# Substitutions in a minibinder against a Butyricicoccus DUF4412 protein

The target was a DUF4412 domain-containing protein from Butyricicoccus.

Target sequence: MKKTKRALAALSALTLTLSLTACGGGGQQSTGDSGTDAMTPAERVAAAEEKMNALTSLSIDMTQDIGMSFTMADQSQELNMSTKMQMDVIQEPLKAKGTMQIDMGEELGGAQDVELYIMTEEDAANVYMQMNGQWVKQSVTEAELGQYDAADSLELYLDSAADFAEAGTEQIGGADATKFTGVIKGDKLYDVIEESGVLGSLGQTGTDVSEDELKAMLSELGDLPMSVWINADGYPVQYEMDMSQMIDSILQKALEMEGAADQGMTMTVSKAAMSLTCSNFNAVDDFELPAEAQNATAA

Starting binder sequence: SDFLTPGELVEAFIESLRRLRPRTPDPNRKTKLFFWEQFTERFANFVRNKLGITDPDVLDSIKRILTVVGEAFV

The two are predicted to dock like this:
Amino acid sequence: MKKTKRALAALSALTLTLSLTACGGGGQQSTGDSGTDAMTPAERVAAAEEKMNALTSLSIDMTQDIGMSFTMADQSQELNMSTKMQMDVIQEPLKAKGTMQIDMGEELGGAQDVELYIMTEEDAANVYMQMNGQWVKQSVTEAELGQYDAADSLELYLDSAADFAEAGTEQIGGADATKFTGVIKGDKLYDVIEESGVLGSLGQTGTDVSEDELKAMLSELGDLPMSVWINADGYPVQYEMDMSQMIDSILQKALEMEGAADQGMTMTVSKAAMSLTCSNFNAVDDFELPAEAQNATAA
Amino acid sequence: SDFLTPGELVEAFIESLRRLRPRTPDPNRKTKLFFWEQFTERFANFVRNKLGITDPDVLDSIKRILTVVGEAFV
């Protein structure tokens, strides 16, 4: 169990730097039983997370998209960044393989493809990455892996989310899944954002604004909607979070603090969204490090 | 210049693992967003080189604004 939690957290750390985890974290705070009688939507979401914690393998497909516009001096430009990641994960011992694509749009250099492997030896995970045919590797010690805290972040989301409701059935991966919707309320959303670094970044936009003023500005953010789909077996098969309103509100505050109107600069967020799909529960086939990666240069 | 090298990607990936937060917040902690930082720099360069907006104070403002967006989104 300890190694399983470390493996899941190491994978969560991989996805955390590229996206926010949707509220698919039904943390260990559920007090409901595992039966179907008297289960609320929130209890069904929590039960799904418990099933995820027991997995020995899974596949993950994540996308993160942001679209913005910029206008200054009668010139306009759309900015788009898309990140896609696909991973197969086996736990105990942790090993993972996958691909990542970062697409910054044609004007900013287009797409970059990355192949990666994570292979565990004794007390360390070796991360291997390839781009343009060149393999490199770096080790992460067990102590470094053990310092993650994704479970505590999921507890915060669970405590912050409200109004879970069943919202019908959809096909995910060719099978029916029940959709549940929820929101992180705006007054709870500040607690989630406090951990993100946004407060420090806003303070560096060139005005003398106190931390309390920054907190007050952020407390006016709208609710953060989220969705999770749970299949007939009780596994969460998809998570979605639409952050468009929240990110645009933060952008507008940053523009205000920078005096963008005096510079004739405007920007808007048209899309900011994350999607995470899970599949192949306990069904990932074993794999080996490719021969080309075995000669990787230390990073 | 254009993209990170594989070595830079591995280092950024490992650093992201090392930055997993403890439960107690650290108000002086800065989150490093390696792909978003590359995106931010490329956009600032595009604004300078293709849109002809060369005032360094404006370009620095753009970078600070996008940094805030990245901290919130990524």

All structures and binding effects described here were predicted by computation, and none was measured in an experiment.

## Helices 3 and 1

Step 1, F73Y+V74T at the binder's C terminus, was predicted to impair binding. F73 had lain against target Q64, D65 and I66 and reached the nonpolar M243, I247 and A272. Tyrosine added a hydrogen bond to the backbone of target Q64 but left that nonpolar group, while position 74 only grazed the target with either side chain. Lost hydrophobic burial may have been the cost, although the two substitutions were not separated.

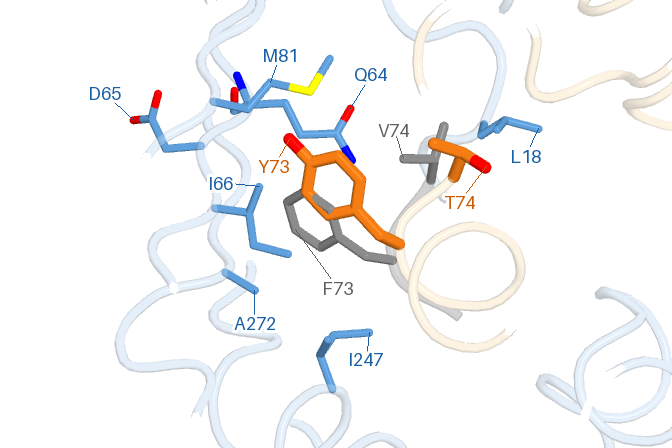
F73Y+V74T near target Q64, I66, I247 and A272, with old side chains gray, new ones orange and target residues blue. The close-ups each come from a single predicted structure, whose polar contacts are dashed; the text follows the consensus of the predictions, so the two can differ.

In step 2, I14L+E71F also gave a poorer predicted binder than the starting design, which remained the parent. In helix 1, leucine kept target V140 but let go of V127 and Q138. In helix 3, the new ring stayed on target V198 and traded G197 for L202 and T205. The binder moved and its W36 lost target M68, so the damage may have extended beyond either site.

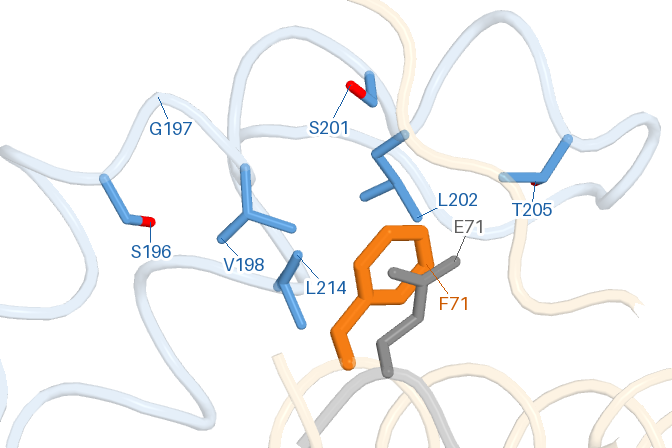
E71F beside target G197, V198, L202 and T205.

## Helix 2 and the target strands around F70

Step 3, F43L+I53T, brought a large predicted loss. F43 in helix 2 had spanned target F70, Q77, L79 and L108, whereas leucine reached only L79. In the following loop, I53 had rested on target F70 and M72, and the smaller, more polar threonine found no lasting partner. Both substitutions withdrew nonpolar cover from target F70, a plausible reason for the loss and the accompanying change in pose.

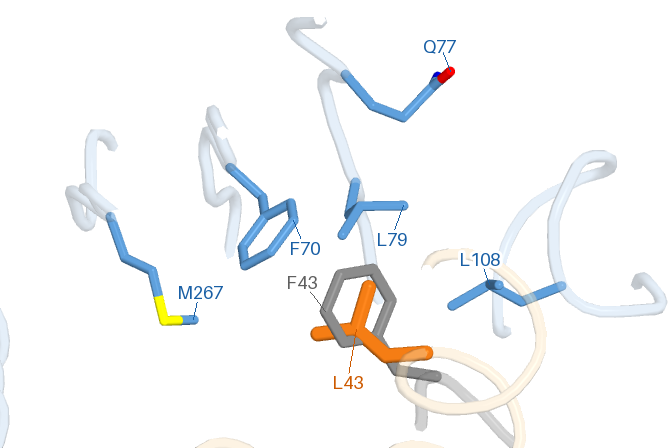
F43L with target F70, Q77, L79 and L108.

With V47W in step 4, the modelled interaction got much weaker. This helix 2 valine had touched target F70, and tryptophan reached M72 as well. However, the binder was displaced: its F39 lost target L79 and N80, and its F43 lost target L108. The indole was probably too bulky to let those neighbours stay seated.

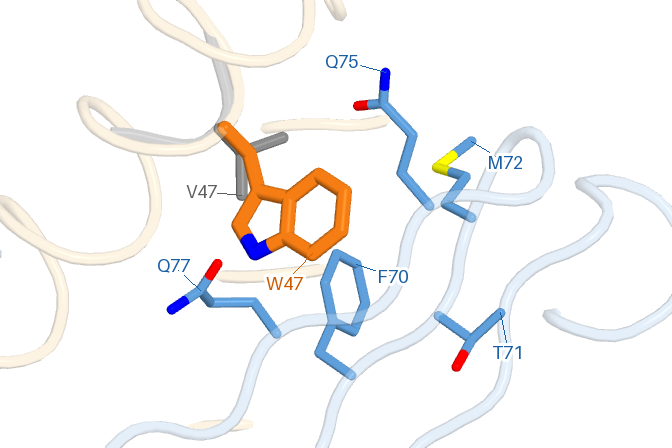
V47W beside target F70, M72 and Q77.

Step 5, F3L+F46L, was predicted to improve binding and became the parent. Position 3, in the N-terminal loop, lost target Q112, while L46 in helix 2 kept the ring's partners, target Q77, E107 and L108. In the adjusted pose, binder K50 gained a hydrogen bond to target Q77 and a salt bridge to E107, and binder L66 reached target L79. A smaller residue at 46 may have made room for the lysine one turn away, but neither substitution was tested alone.

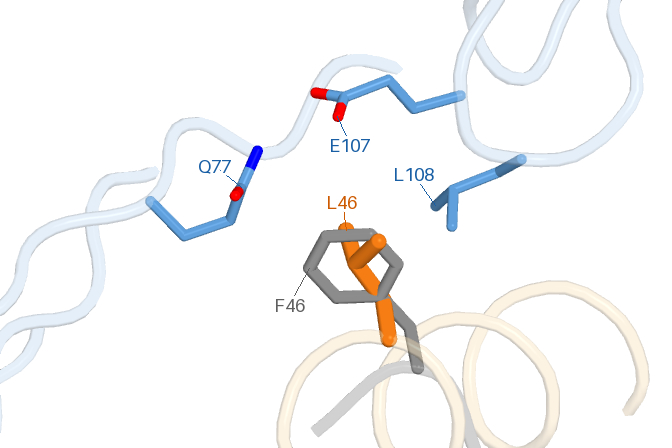
F46L among target Q77, E107 and L108.

## The margins of helices 1 and 2

E37D, in step 6, left predicted binding about the same and was not kept. Neither acidic side chain made steady contact with the target from this helix 2 position, so shortening it presumably mattered little, despite some reshuffling of contacts elsewhere.

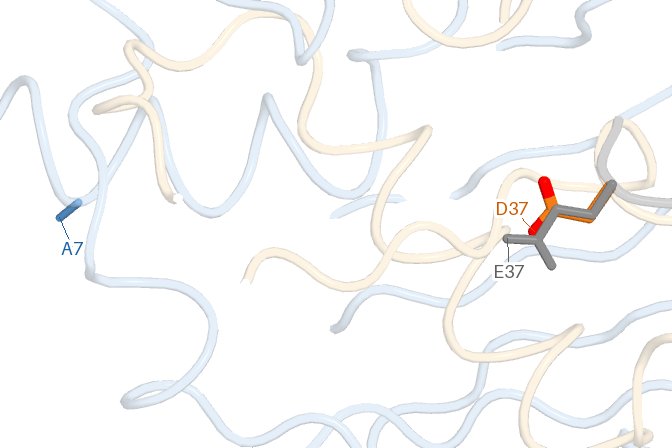
E37D with target A7.

Step 7, E11Q+L33Y, likewise made no appreciable difference to the modelled interaction. In helix 1, glutamine turned a glancing contact with target Q138 into a hydrogen bond, while position 33 in helix 2 stayed unengaged. A surface hydrogen bond competes with water, which may explain the lack of benefit. The parent was retained.

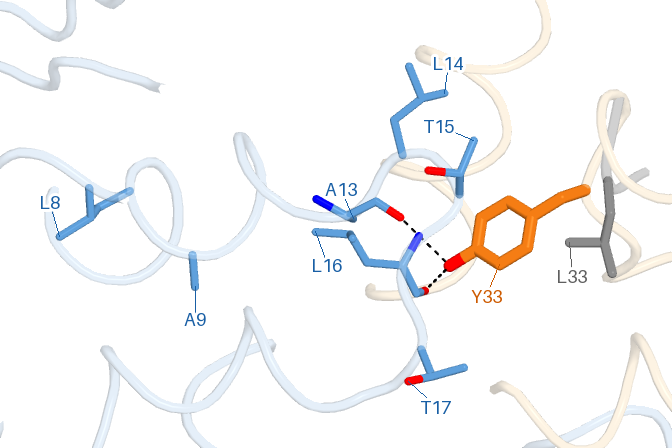
L33Y near target A13, L14 and T17.

## Helix 3 and sites on the other helices

Step 8, L20R+F73Y, produced a better predicted binder, and both substitutions were carried forward. L20 in helix 1 had touched target A13, L14 and T17; arginine released them, and the binder repositioned. Y73 hydrogen-bonded to the backbone of target Q64, D65 and I66 and, unlike in step 1, held on to M243 and A272. Tyrosine could suit a site where strand backbone adjoins nonpolar side chains. Still, it had now appeared in both a predicted loss and a predicted gain, so the parent or the accompanying substitution evidently mattered.

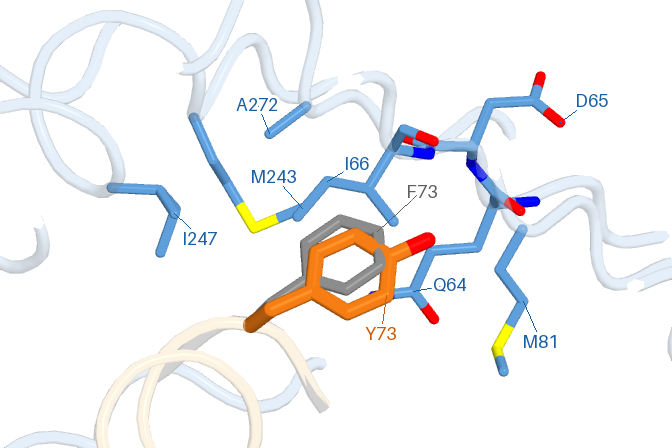
F73Y with target Q64, D65, I66, M243 and A272.

In step 9, R64K was essentially neutral for predicted binding and was dropped. Lysine stayed against target E258 but lost the salt bridge that arginine had made, suggesting that this helix 3 ion pair contributed little.

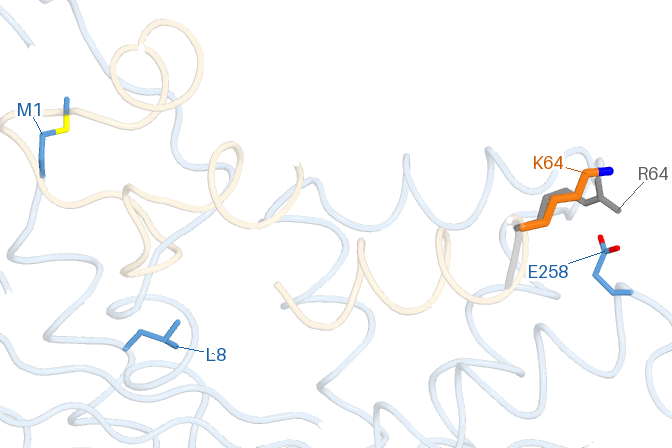
R64K beside target E258.

Step 10, F35V+I65Y, weakened the modelled interaction. F35 in helix 2 had nestled among target I102, M104, Q112, V114 and M131, whereas valine touched only M81. In helix 3, tyrosine kept target A254, L255 and E258 and added L251, M265 and M267 as the binder shifted. Either those additions failed to make up for the missing ring at 35, or the larger residue at 65 was itself a burden.

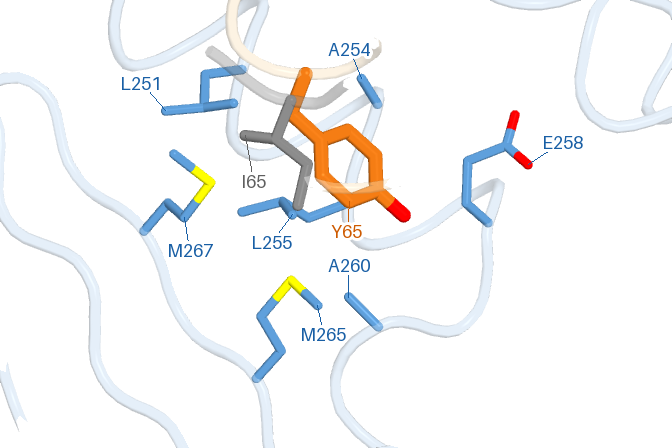
I65Y among target L251, A254, L255, E258, M265 and M267.

## The first connecting loop and its flanking helices

P25S, in step 11, gave a predicted gain and became the parent. In the loop between helices 1 and 2, proline had only brushed target S153, while serine settled against target V140. The binder took up a new pose, with its P6 moving from target M131, Q134 and V136 to N132, where it made a backbone hydrogen bond. Lifting proline's backbone restraint may have allowed this rearrangement, which reached well beyond the serine.

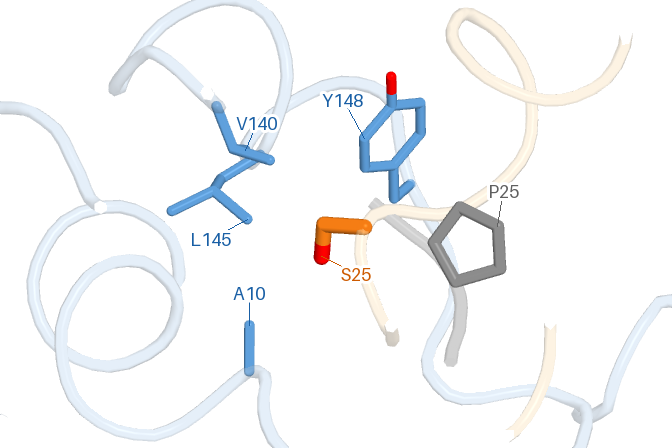
P25S near target V140, L145 and Y148, with the old binder superimposed on the new pose.

Step 12, L46N, left the modelled interaction about as strong as the parent's and was not adopted. Asparagine stayed against target L108 and hydrogen-bonded to Q77, while binder K50 lost its own bond to that glutamine. This looked like an even exchange at a site that tolerated a polar side chain.

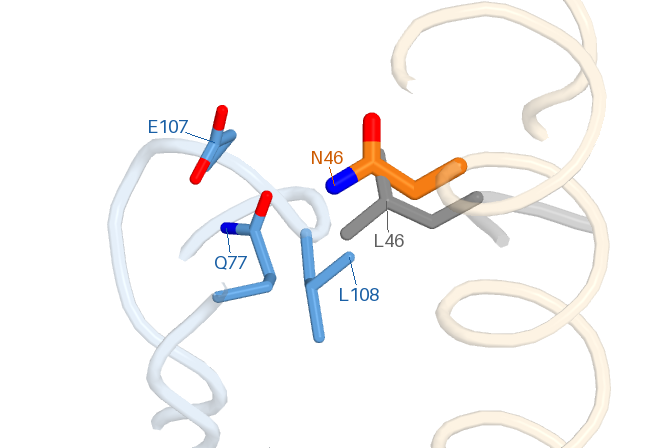
L46N beside target Q77, E107 and L108.

F35E was predicted to impair binding in step 13. Of the ring's partners, target I102, M104, Q112, V114 and M131, glutamate kept only I102, and the binder's N-terminal region moved off target G109 and N132. This lone substitution showed that position 35 mattered, probably because a carboxylate covers a largely nonpolar patch poorly and is costly to remove from water.

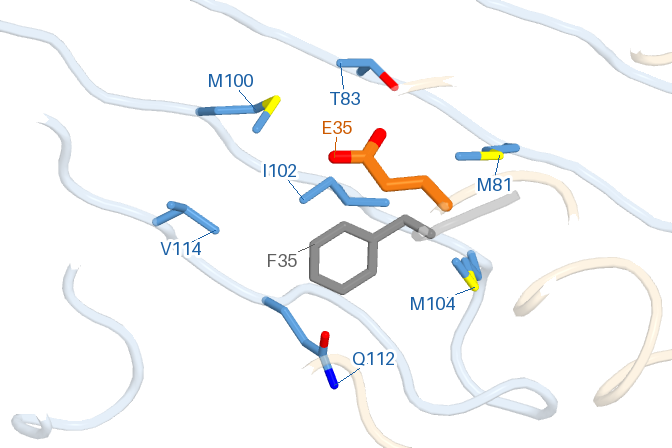
F35E among target I102, M104, Q112 and V114.

Step 14, R23S+N28T, brought no clear predicted gain or loss, and the parent stood. At the end of helix 1, serine gave up arginine's hydrogen bond to target Q204. Early in helix 2, threonine kept target M100 but lost M85. New contacts nearby, including binder P27 against target I118, may have compensated.

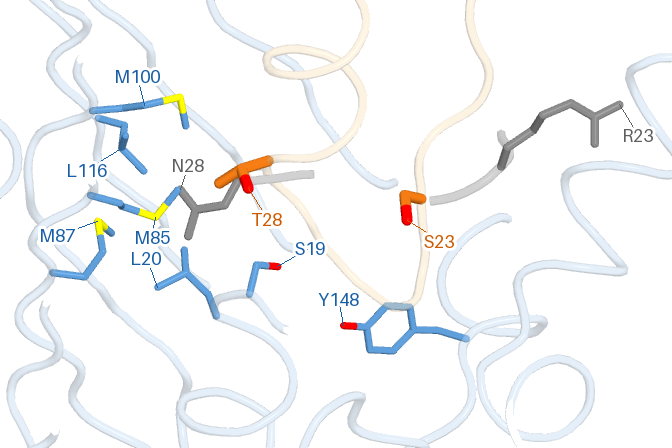
R23S+N28T with target M85, M100 and Y148.

In step 15, F35G+F43L made a far poorer predicted binder. Glycine left the patch around target I102 and V114 without its ring, and L43 again held only target L79, losing F70, Q77 and L108. The binder reoriented. Removing both aromatic groups probably deprived helix 2 of much of its grip, and glycine may also have destabilized the helix.

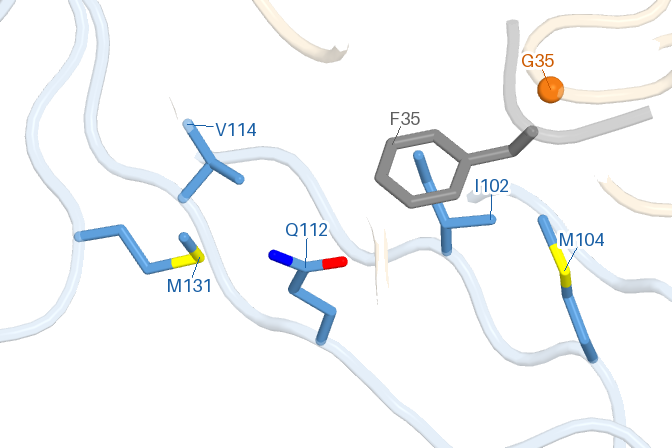
G35 of the F35G substitution with target I102, M104, Q112, V114 and M131.

Predicted binding hardly changed with L3V+R21Y in step 16, and the pair was set aside. The shorter V3 lost target G109. In helix 1, R21 had made a salt bridge to target E144 and a hydrogen bond to the backbone of S139. Tyrosine instead hydrogen-bonded to target E144, kept Q138 and added V140, apparently a comparable arrangement without the charge.

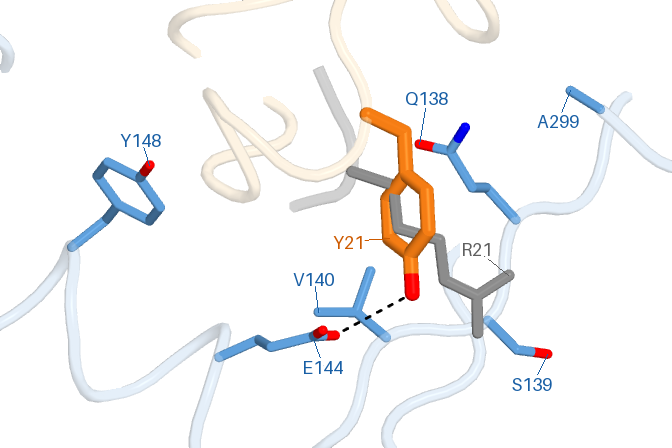
R21Y beside target Q138, S139, V140 and E144.

Step 17, W36I, was predicted to impair binding severely. The helix 2 tryptophan had lain across target strand residues I66, M68 and M81; isoleucine made no persistent contact, and the binder slipped into a different position. Hydrophobicity alone seemed insufficient here without the reach and broad face of the indole.

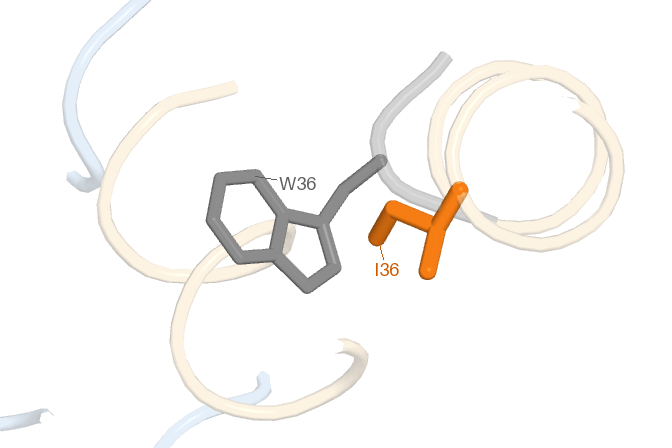
W36I, with the old binder superimposed on the new pose.

## The interface as a whole

The best design was the parent established in step 11, carrying F3L+L20R+P25S+F46L+F73Y. It was a far better predicted binder than the start, and its interface was modelled with confidence.

Final binder sequence: SDLLTPGELVEAFIESLRRRRPRTSDPNRKTKLFFWEQFTERFANLVRNKLGITDPDVLDSIKRILTVVGEAYV

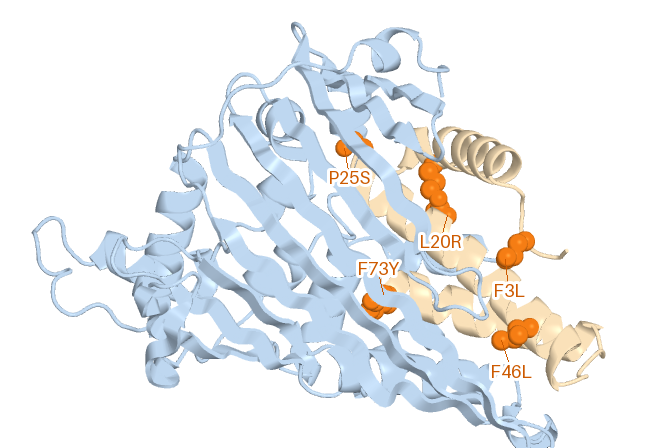
The whole final complex, with the target pale blue, the binder pale orange and side chains that differ from the start as orange spheres.

The predictions favored an aromatic face on binder helix 2 laid against the target's methionine-rich strands. Single substitutions supported tryptophan at 36, over target I66, M68 and M81, and phenylalanine at 35, by target I102, V114 and M131. Support for binder F43 and a nonpolar residue at 53 came only from paired substitutions, and binder F39 made broad contacts but was never varied. Beside target F70, the compact V47 was much preferred to tryptophan.

Around that core, the predictions favored serine over proline at binder position 25, leucines at 3 and 46 as a pair, and Y73 against the backbone of target Q64 to I66 when it came with R20. They were largely indifferent to the replacements tried at binder positions 11, 21, 23, 28, 33, 37 and 64, and to asparagine in place of L46. They disfavored designs that shrank or charged the central aromatic residues, and those that added bulk at 47, 65 or 71, although only position 47 was tested alone among those bulkier replacements.